# Residue replacements in a nanobody designed against YukD

The target is YukD from Eubacteriales: MHNIMVTIENEQRTIQKDVEMPAHVRLALLRPELLGLMKVNVLNTNAKLYSVRLKRVLNDEETLGQAGIWNGDYLVLIEHG

The starting nanobody, numbered sequentially along its chain, is: QVQLQESGGGLVQPGGSLRLSCAASGLISESYRLSWYRQAPGKERELVATTYRFLGSPQYADSVKGRFTISRDNAKNTVSLQMNSLKPEDTAVYYCNLKQYDGGVEPDYWGQGTQVTVSS

Predicted starting complex, target first:
Amino acid sequence: MHNIMVTIENEQRTIQKDVEMPAHVRLALLRPELLGLMKVNVLNTNAKLYSVRLKRVLNDEETLGQAGIWNGDYLVLIEHG
Amino acid sequence: QVQLQESGGGLVQPGGSLRLSCAASGLISESYRLSWYRQAPGKERELVATTYRFLGSPQYADSVKGRFTISRDNAKNTVSLQMNSLKPEDTAVYYCNLKQYDGGVEPDYWGQGTQVTVSS
């Protein structure tokens, strides 16, 4: 499976978007684009993705495929601040 | 240095179609965002459409949804804007914009623009 459809939410659950993402690209490369999509301040370098189903924060060095993310999973963009 | 060159603008009748292209060259980061903006005379530049290197979810201004489609050709480092059902309100200079993600500061690059005129 080359692309995975997931739902991305902000912590406040005021923004929710269905996003198609490549399963083979490291999260370090996807995260900046997700910040732009979710209209998060581009200087917020501490933002992380949390998997609701797996109940853990995803590592920037892994891919969605390596993390075991499936179509239809919910990921929460967690901002530090 | 990144350079952007737009093409495909012109004069078209209401209801017609145009396809804009933006060719990107230079040192481009692994993650980036490509957007089309437009500016009508006497108005502020406004975002029209955005696409990403990796994400498959293009974004559109409400005024163009269903009429405009942004797409990428990764082999040629180009992005295109297919504009259908054009209206006089779409008359503007259209600009290609690239934002790169490198170390927490987003460098911003602009093309010189291409004129689109929708008139009888």
């Amino acid at each position: 499976m080359h692309n995975i459809m997931v739902t991305i939410e902000n912590e406040q659950r005021t923004i929710q978007k269905d996003v198609e993402m490549p399963a083979h690209v490291r999260l370090a490369l996807l995260r900046p684009e997700l910040l732009g999509l979710m209209k998060v301040n581009v200087l917020n370098t501490n933002a992380k993705l949390y998997s609701v189903r797996l109940k853990r924060v995803l590592n920037d060095e892994e891919t969605l495929g390596q993390a075991g993310i499936w179509n239809g999973d919910y990921l929460v963009l967690i901002e530090h601040g | 240095q990144v350079q952007l060159q737009e093409s495909g603008g012109g004069l078209v009748q209401p209801g017609g179609s145009l396809r804009l292209s933006c060719a990107a060259s230079g040192l481009i980061s692994e993650s980036y965002r490509l957007s089309w903006y437009r500016q009508a005379p006497g108005k502020e530049r406004e975002l029209v459409a955005t696409t990403y290197r990796f994400l498959g979810s293009p974004q559109y201004a409400d005024s163009v949804k269903g009429r405009f489609t942004i797409s990428r050709d990764n082999a040629k480092n180009t992005v295109s804007l297919q504009m259908n059902s054009l209206k006089p309100e779409d008359t503007a200079v259209y600009y290609c914009n690239l934002k790169q993600y490198d170390g927490g500061v987003e460098p911003d690059y602009w093309g010189q623009g291409t004129q689109v005129t929708v008139s009888s």

Every complex described here is a computed model, and every binding outcome is a prediction rather than a measurement.

## Variant 1: Y52F and F54L

Together, the CDR2 replacements Y52F and F54L are predicted to stabilize the complex relative to the starting design, and this variant becomes the current lead.

Binder Tyr52 lies against target Glu33 and Leu37 and hydrogen-bonds to the Leu37 backbone. Phe52 gives up that bond, keeps the packing and adds target Gly36. The smaller Leu54 loses target Pro22 and Val25 but stays against Leu29, Leu30 and Glu33. Nearby, binder Ser31 switches its hydrogen bond from the target's Leu29 backbone to Glu33, and binder Leu55 loses target Leu37. The nonpolar pair may fit this helical surface better, though neither replacement can be credited alone.

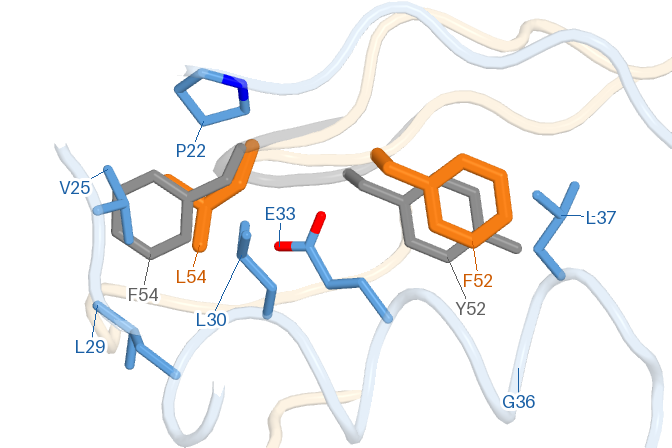
Y52F and F54L, with old side chains in gray, new ones in orange and target residues, including Leu29, Glu33 and Leu37, in blue. In every panel, a dashed line is a polar contact in that particular model; the discussion ignores those that don't recur across predictions.

## Variant 2: Y101R

In CDR3, Y101R is expected to hurt binding severely. The current lead rests Tyr101 on target Pro32, Glu33 and Val42, whereas the arginine variant cannot be placed reliably on the target. A positive charge near Glu33 might look attractive, but a flexible, charged side chain is probably a poor substitute for a ring lying against proline and valine.

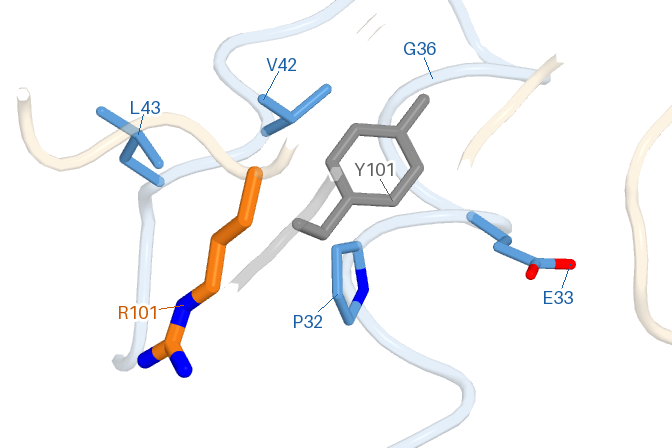
Y101R laid onto the earlier design's pose, near target Pro32, Glu33 and Val42.

## Variant 3: L55M and Y101K

Pairing L55M in CDR2 with Y101K in CDR3 has a strongly negative predicted effect. Binder Leu55 sits among target Val19, Met21, Glu33 and Leu34, a largely hydrophobic patch. Methionine preserves nonpolar character there, while lysine again trades the ring at binder position 101 for a charge. That makes lysine the likelier cause, but the model finds no dependable binding mode, and methionine's share is unknown.

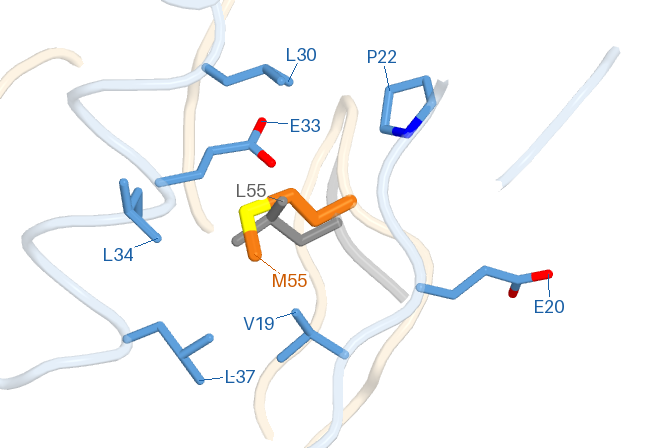
L55M among target Val19, Glu33, Leu34 and Leu37.

## Variant 4: S31N and F52V

With S31N in CDR1 and F52V in CDR2, the nanobody comes out far behind in the prediction. In the current lead, Ser31 hydrogen-bonds to target Glu33, and Phe52 covers target Glu33, Gly36 and Leu37. The new contacts are too uncertain to describe. Valine may be too short to cover that surface, or asparagine may misplace the hydrogen bond.

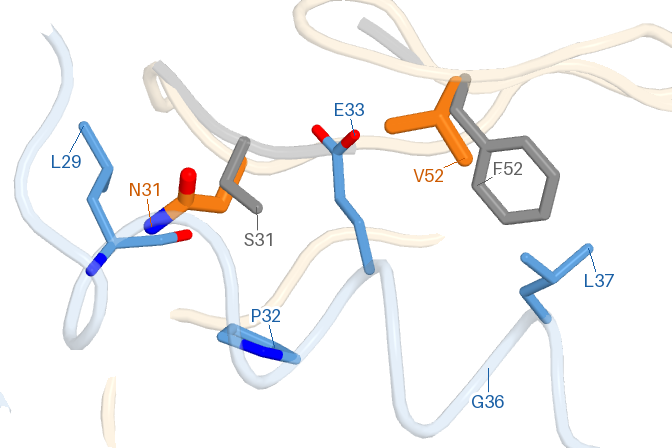
S31N and F52V superimposed on the earlier design's pose, with target Leu29, Glu33, Gly36 and Leu37.

## Variant 5: F52D and E106W

F52D in CDR2 and E106W in CDR3 are predicted to destabilize the complex greatly. Binder Phe52 lies on the helix around target Glu33, and binder Glu106 touches target Val42; after the change, no convincing arrangement emerges. Aspartate would remove the ring and bring a negative charge near Glu33, while tryptophan would add bulk beside Val42. Either could contribute.

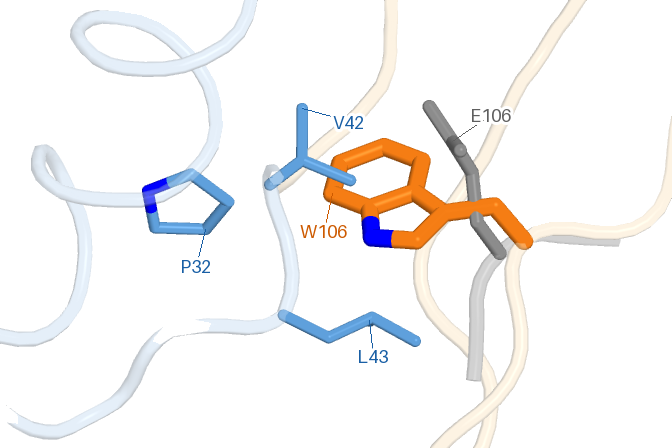
E106W laid onto the earlier design's pose, beside target Pro32, Val42 and Leu43.

## Variant 6: S31E and R33H

The predicted effect of S31E and R33H, both in CDR1, is sharply negative. Binder Ser31 hydrogen-bonds to target Glu33, while binder Arg33 only grazes target Gly36. The variant's position on the target is unresolved. Adding a carboxylate and removing arginine's charge both make the loop more negative, which plausibly disfavors an approach to Glu33.

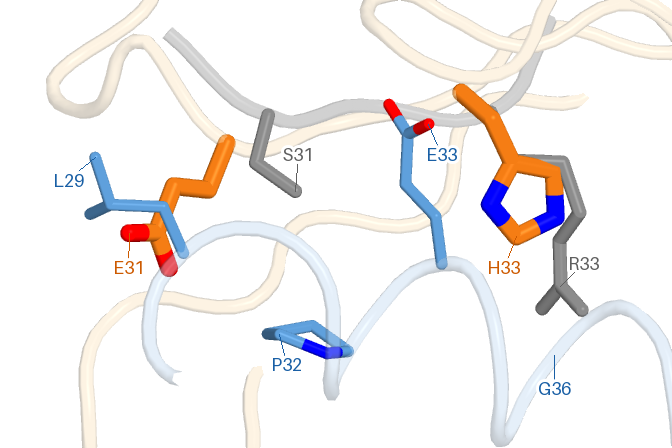
S31E and R33H with target Leu29, Pro32, Glu33 and Gly36.

## Variant 7: R53S and L54F

Combining R53S with L54F, which restores a starting residue in CDR2, is expected to hurt considerably. Binder Arg53 hydrogen-bonds to target Glu33 through its backbone, and Ser53 also bonds to that residue. The larger Phe54 regains target Val25, and binder Leu55 regains target Leu37.

However, binder Phe52, Ser57 and Gln59 lose their packing against target Gly36, Leu37 and Lys17, respectively. The loop may sit less well overall despite its local gains, and either replacement could be responsible.

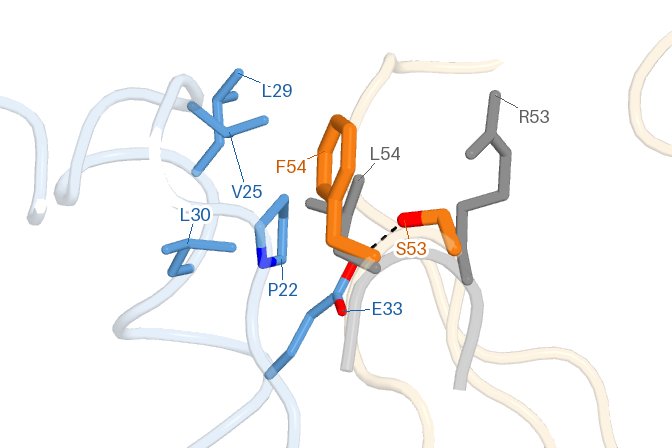
R53S and L54F near target Pro22, Val25, Leu29, Leu30 and Glu33.

## Variant 8: L34M

L34M, in the binder's CDR1, leaves predicted binding essentially unchanged and is not carried forward. Neither leucine nor methionine makes a lasting contact with the target here, so a neutral result is reasonable for this conservative replacement. Binder Leu55 picks up target Leu37, with no evident benefit.

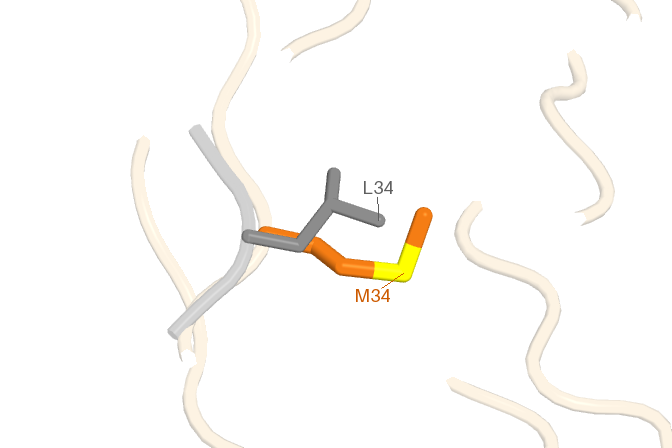
The binder's L34M replacement, with no target residue close enough to be drawn.

## Variant 9: L55I

The CDR2 replacement L55I comes out ahead in the prediction and joins Y52F and F54L in the current lead. Like leucine, Ile55 contacts target Val19, Met21, Glu33 and Leu34 and hydrogen-bonds to Glu33 through its backbone. It also reaches target Leu37, while binder Ser31 recovers its bond to the target's Leu29 backbone.

Isoleucine has leucine's size but branches closer to the main chain, a shape that may suit this hydrophobic patch. The Leu37 contact alone is an incomplete explanation, since it also appears with the neutral L34M.

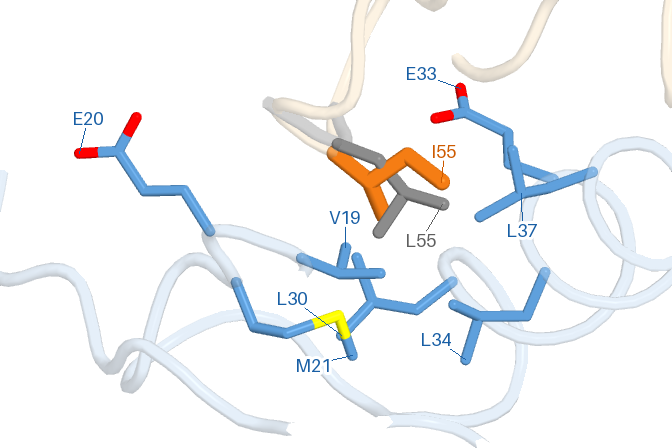
L55I among target Val19, Met21, Glu33, Leu34 and Leu37.

## Variant 10: S57L and V105Y

S57L in CDR2 and V105Y in CDR3 together have a large negative effect on predicted binding. Binder Ser57 hydrogen-bonds to the backbone of target Asp18 and touches Val19 and Leu37. Leu57 keeps that packing and adds target Lys17, but it has no hydroxyl, and the bond disappears. Meanwhile, binder Val105 touches target Leu43, whereas Tyr105 finds no steady partner. Both losses may matter, and larger side chains evidently need not make a better interface.

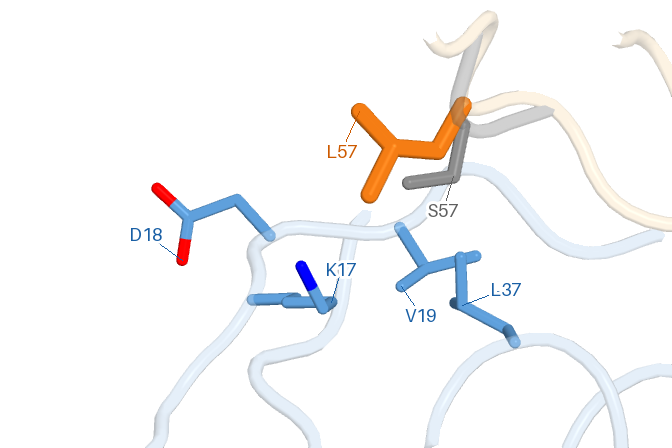
S57L beside target Lys17, Asp18, Val19 and Leu37.

## Variant 11: L54G and Y101F

The variant carrying L54G in CDR2 and Y101F in CDR3 falls far behind the current lead in the prediction. Its modeled orientation is unreliable, so only the old contacts guide us. Glycine removes the side chain that meets target Leu29, Leu30 and Glu33, and may loosen the loop. Phenylalanine retains the ring that lies on target Pro32, Glu33 and Val42 but lacks the hydroxyl. Although that looks milder, we cannot assume it is harmless.

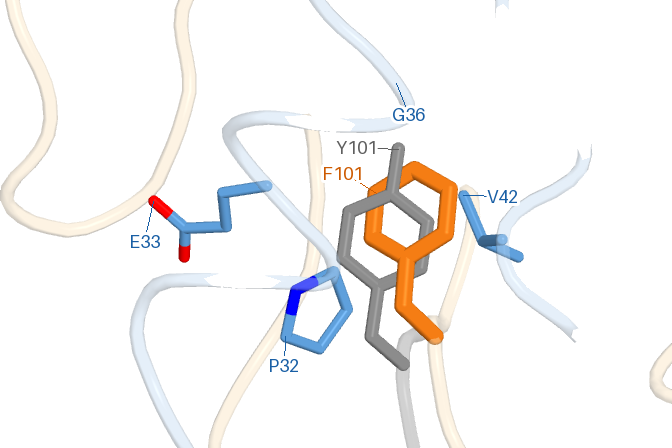
Y101F superimposed on the earlier design's pose, near target Pro32, Glu33 and Val42.

## Variant 12: L54I

On its own, L54I is expected neither to help nor to hurt appreciably, so Leu54 stays. Ile54 preserves the packing against target Leu29, Leu30 and Glu33, along with the backbone hydrogen bond to Glu33. It gains target Pro22, while binder Ser31 loses its bond to the target's Leu29 backbone. This CDR2 position seems to accept either branching pattern.

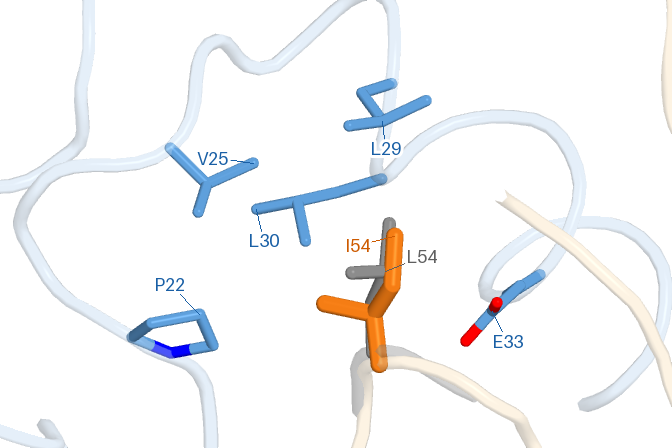
L54I with target Pro22, Val25, Leu29, Leu30 and Glu33.

## Variant 13: R53G

R53G in CDR2 is predicted to destabilize the complex substantially. Binder Arg53 bonds to target Glu33 through its backbone, and Gly53 does the same, so the direct contact does not explain the result. Elsewhere, binder Phe52 loses target Gly36 and binder Tyr101 loses target Val42. Arginine may support the loop's shape or supply favorable charge near Glu33. Either inference also fits the variant containing R53S.

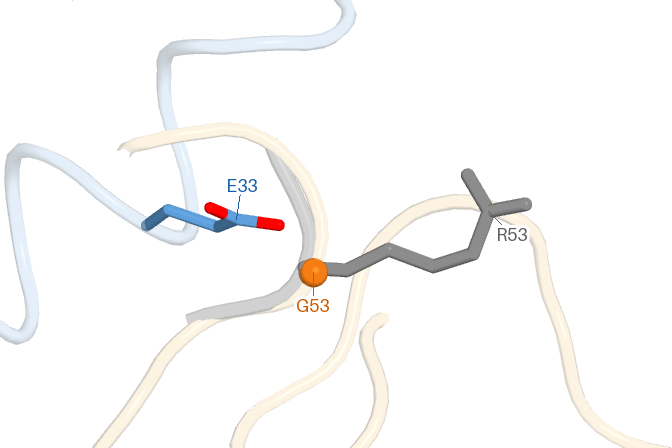
R53G next to target Glu33.

## Variant 14: L54T and Y101F

Making L54T in CDR2 alongside Y101F in CDR3 is expected to hurt badly. No trustworthy binding geometry results. Threonine would put a polar hydroxyl where binder Leu54 meets target Leu29 and Leu30, a plausible penalty. Yet Y101F, near target Pro32 and Val42, is shared with variant 11, so the missing tyrosine hydroxyl could equally underlie both results.

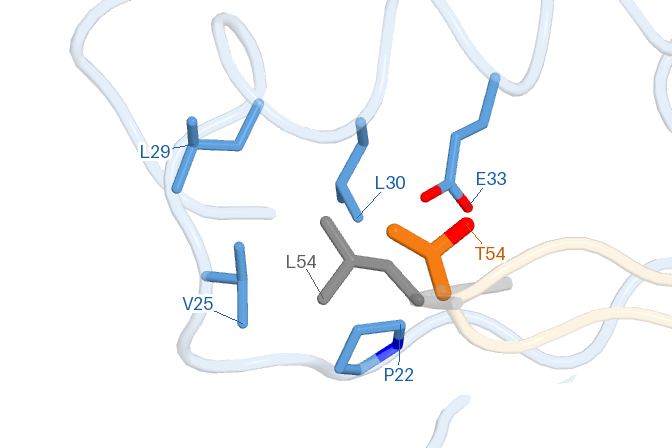
L54T laid onto the earlier design's pose, near target Leu29, Leu30 and Glu33.

## Variant 15: F52I

For F52I alone, the predicted effect is strongly negative. Binder Phe52 spans target Glu33, Gly36 and Leu37, and with isoleucine the model no longer settles on a clear complex. Hydrophobicity thus appears insufficient at this CDR2 position. A flat ring probably suits the helix surface at Gly36, consistent with tyrosine being accommodated and with the poor predictions for the valine and aspartate variants.

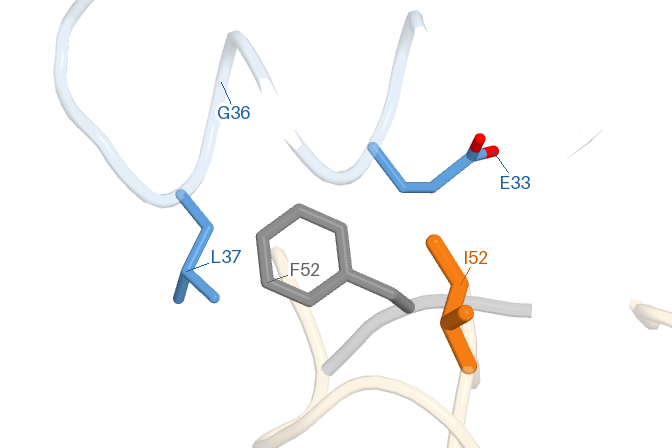
F52I beside target Glu33, Gly36 and Leu37.

## Variant 16: G56S and V105T

G56S in CDR2 and V105T in CDR3 are together expected to help, and both enter the current lead. Ser56 keeps the backbone-to-backbone hydrogen bond that Gly56 makes with target Glu20. Thr105 only brushes target Leu43, against which valine rests more fully. Binder Phe52 also loses target Gly36, and binder Tyr101 loses target Glu33.

These contacts do not account for the gain. Serine might restrict the loop's flexibility, or threonine might better suit a partly exposed position, but their effects cannot be separated.

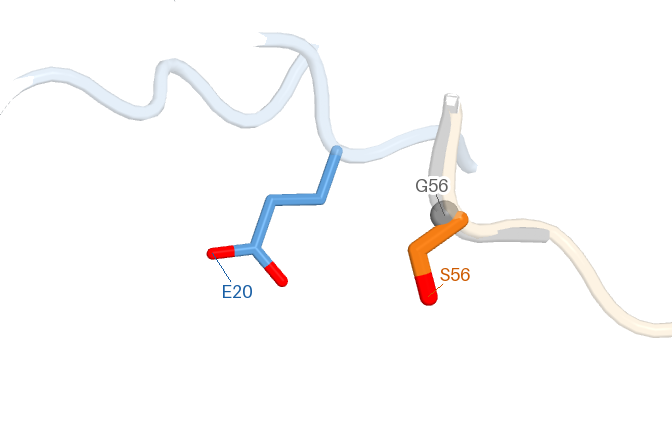
G56S next to target Glu20.

## Variant 17: L54V and G104R

With L54V in CDR2 and G104R in CDR3, the prediction is about level with the current lead, and neither is kept. Val54 retains target Leu30 and Glu33 and exchanges Leu29 for Pro22. Arg104, like the glycine it replaces, hardly reaches target Leu43. Binder Ser31 loses its hydrogen bonds to target Leu29 and Glu33 and simply rests against Glu33, suggesting that those bonds are dispensable or compensated here.

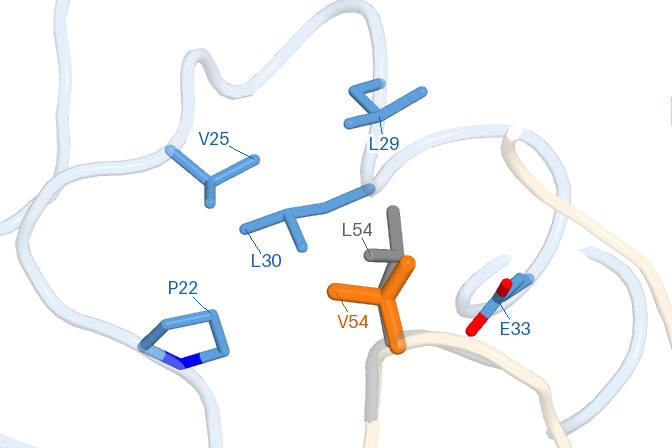
L54V with target Pro22, Val25, Leu29, Leu30 and Glu33.

## The final design: Y52F, F54L, L55I, G56S and V105T

Variant 16 is the best design overall and comes out far ahead of the starting nanobody in the prediction.

Its sequence is: QVQLQESGGGLVQPGGSLRLSCAASGLISESYRLSWYRQAPGKERELVATTFRLISSPQYADSVKGRFTISRDNAKNTVSLQMNSLKPEDTAVYYCNLKQYDGGTEPDYWGQGTQVTVSS

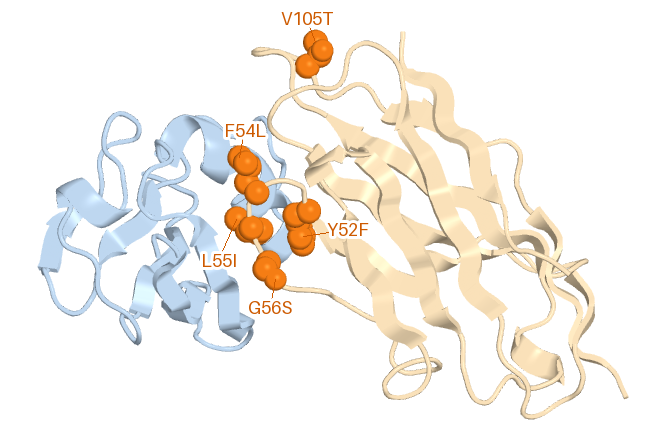
The whole final complex, with the target in pale blue, the binder in pale orange and side chains that differ from the start as orange spheres.

## What YukD wants from a binder

The predictions favor an interface carried mainly by CDR2. The backbones of binder residues 53 to 55 hydrogen-bond to target Glu33, joined from CDR1 by Ser31 and the Tyr32 backbone. Along the target's strand, binder Ser56, Ser57 and Gln59 bond to the Glu20 backbone, the Asp18 backbone and Lys17, respectively.

Among binder side chains, they favor an aromatic ring at 52 against target Glu33 and Leu37, and isoleucine at 55 in the hydrophobic patch around target Val19, Met21 and Leu34. Binder position 54 suits a branched nonpolar residue, with leucine, isoleucine and probably valine about equivalent. Binder Arg53 is worth retaining even though it contacts the target through its backbone, as is Tyr101 against target Pro32. Ser56 and Thr105 are favored as a pair.

The clearest things to avoid are isoleucine at 52, glycine at 53 and arginine at 101, each predicted to hurt greatly on its own. Paired replacements also argue, less conclusively, against added negative charge near target Glu33, glycine or threonine at binder position 54, and loss of the hydroxyls of binder Ser57 and Tyr101.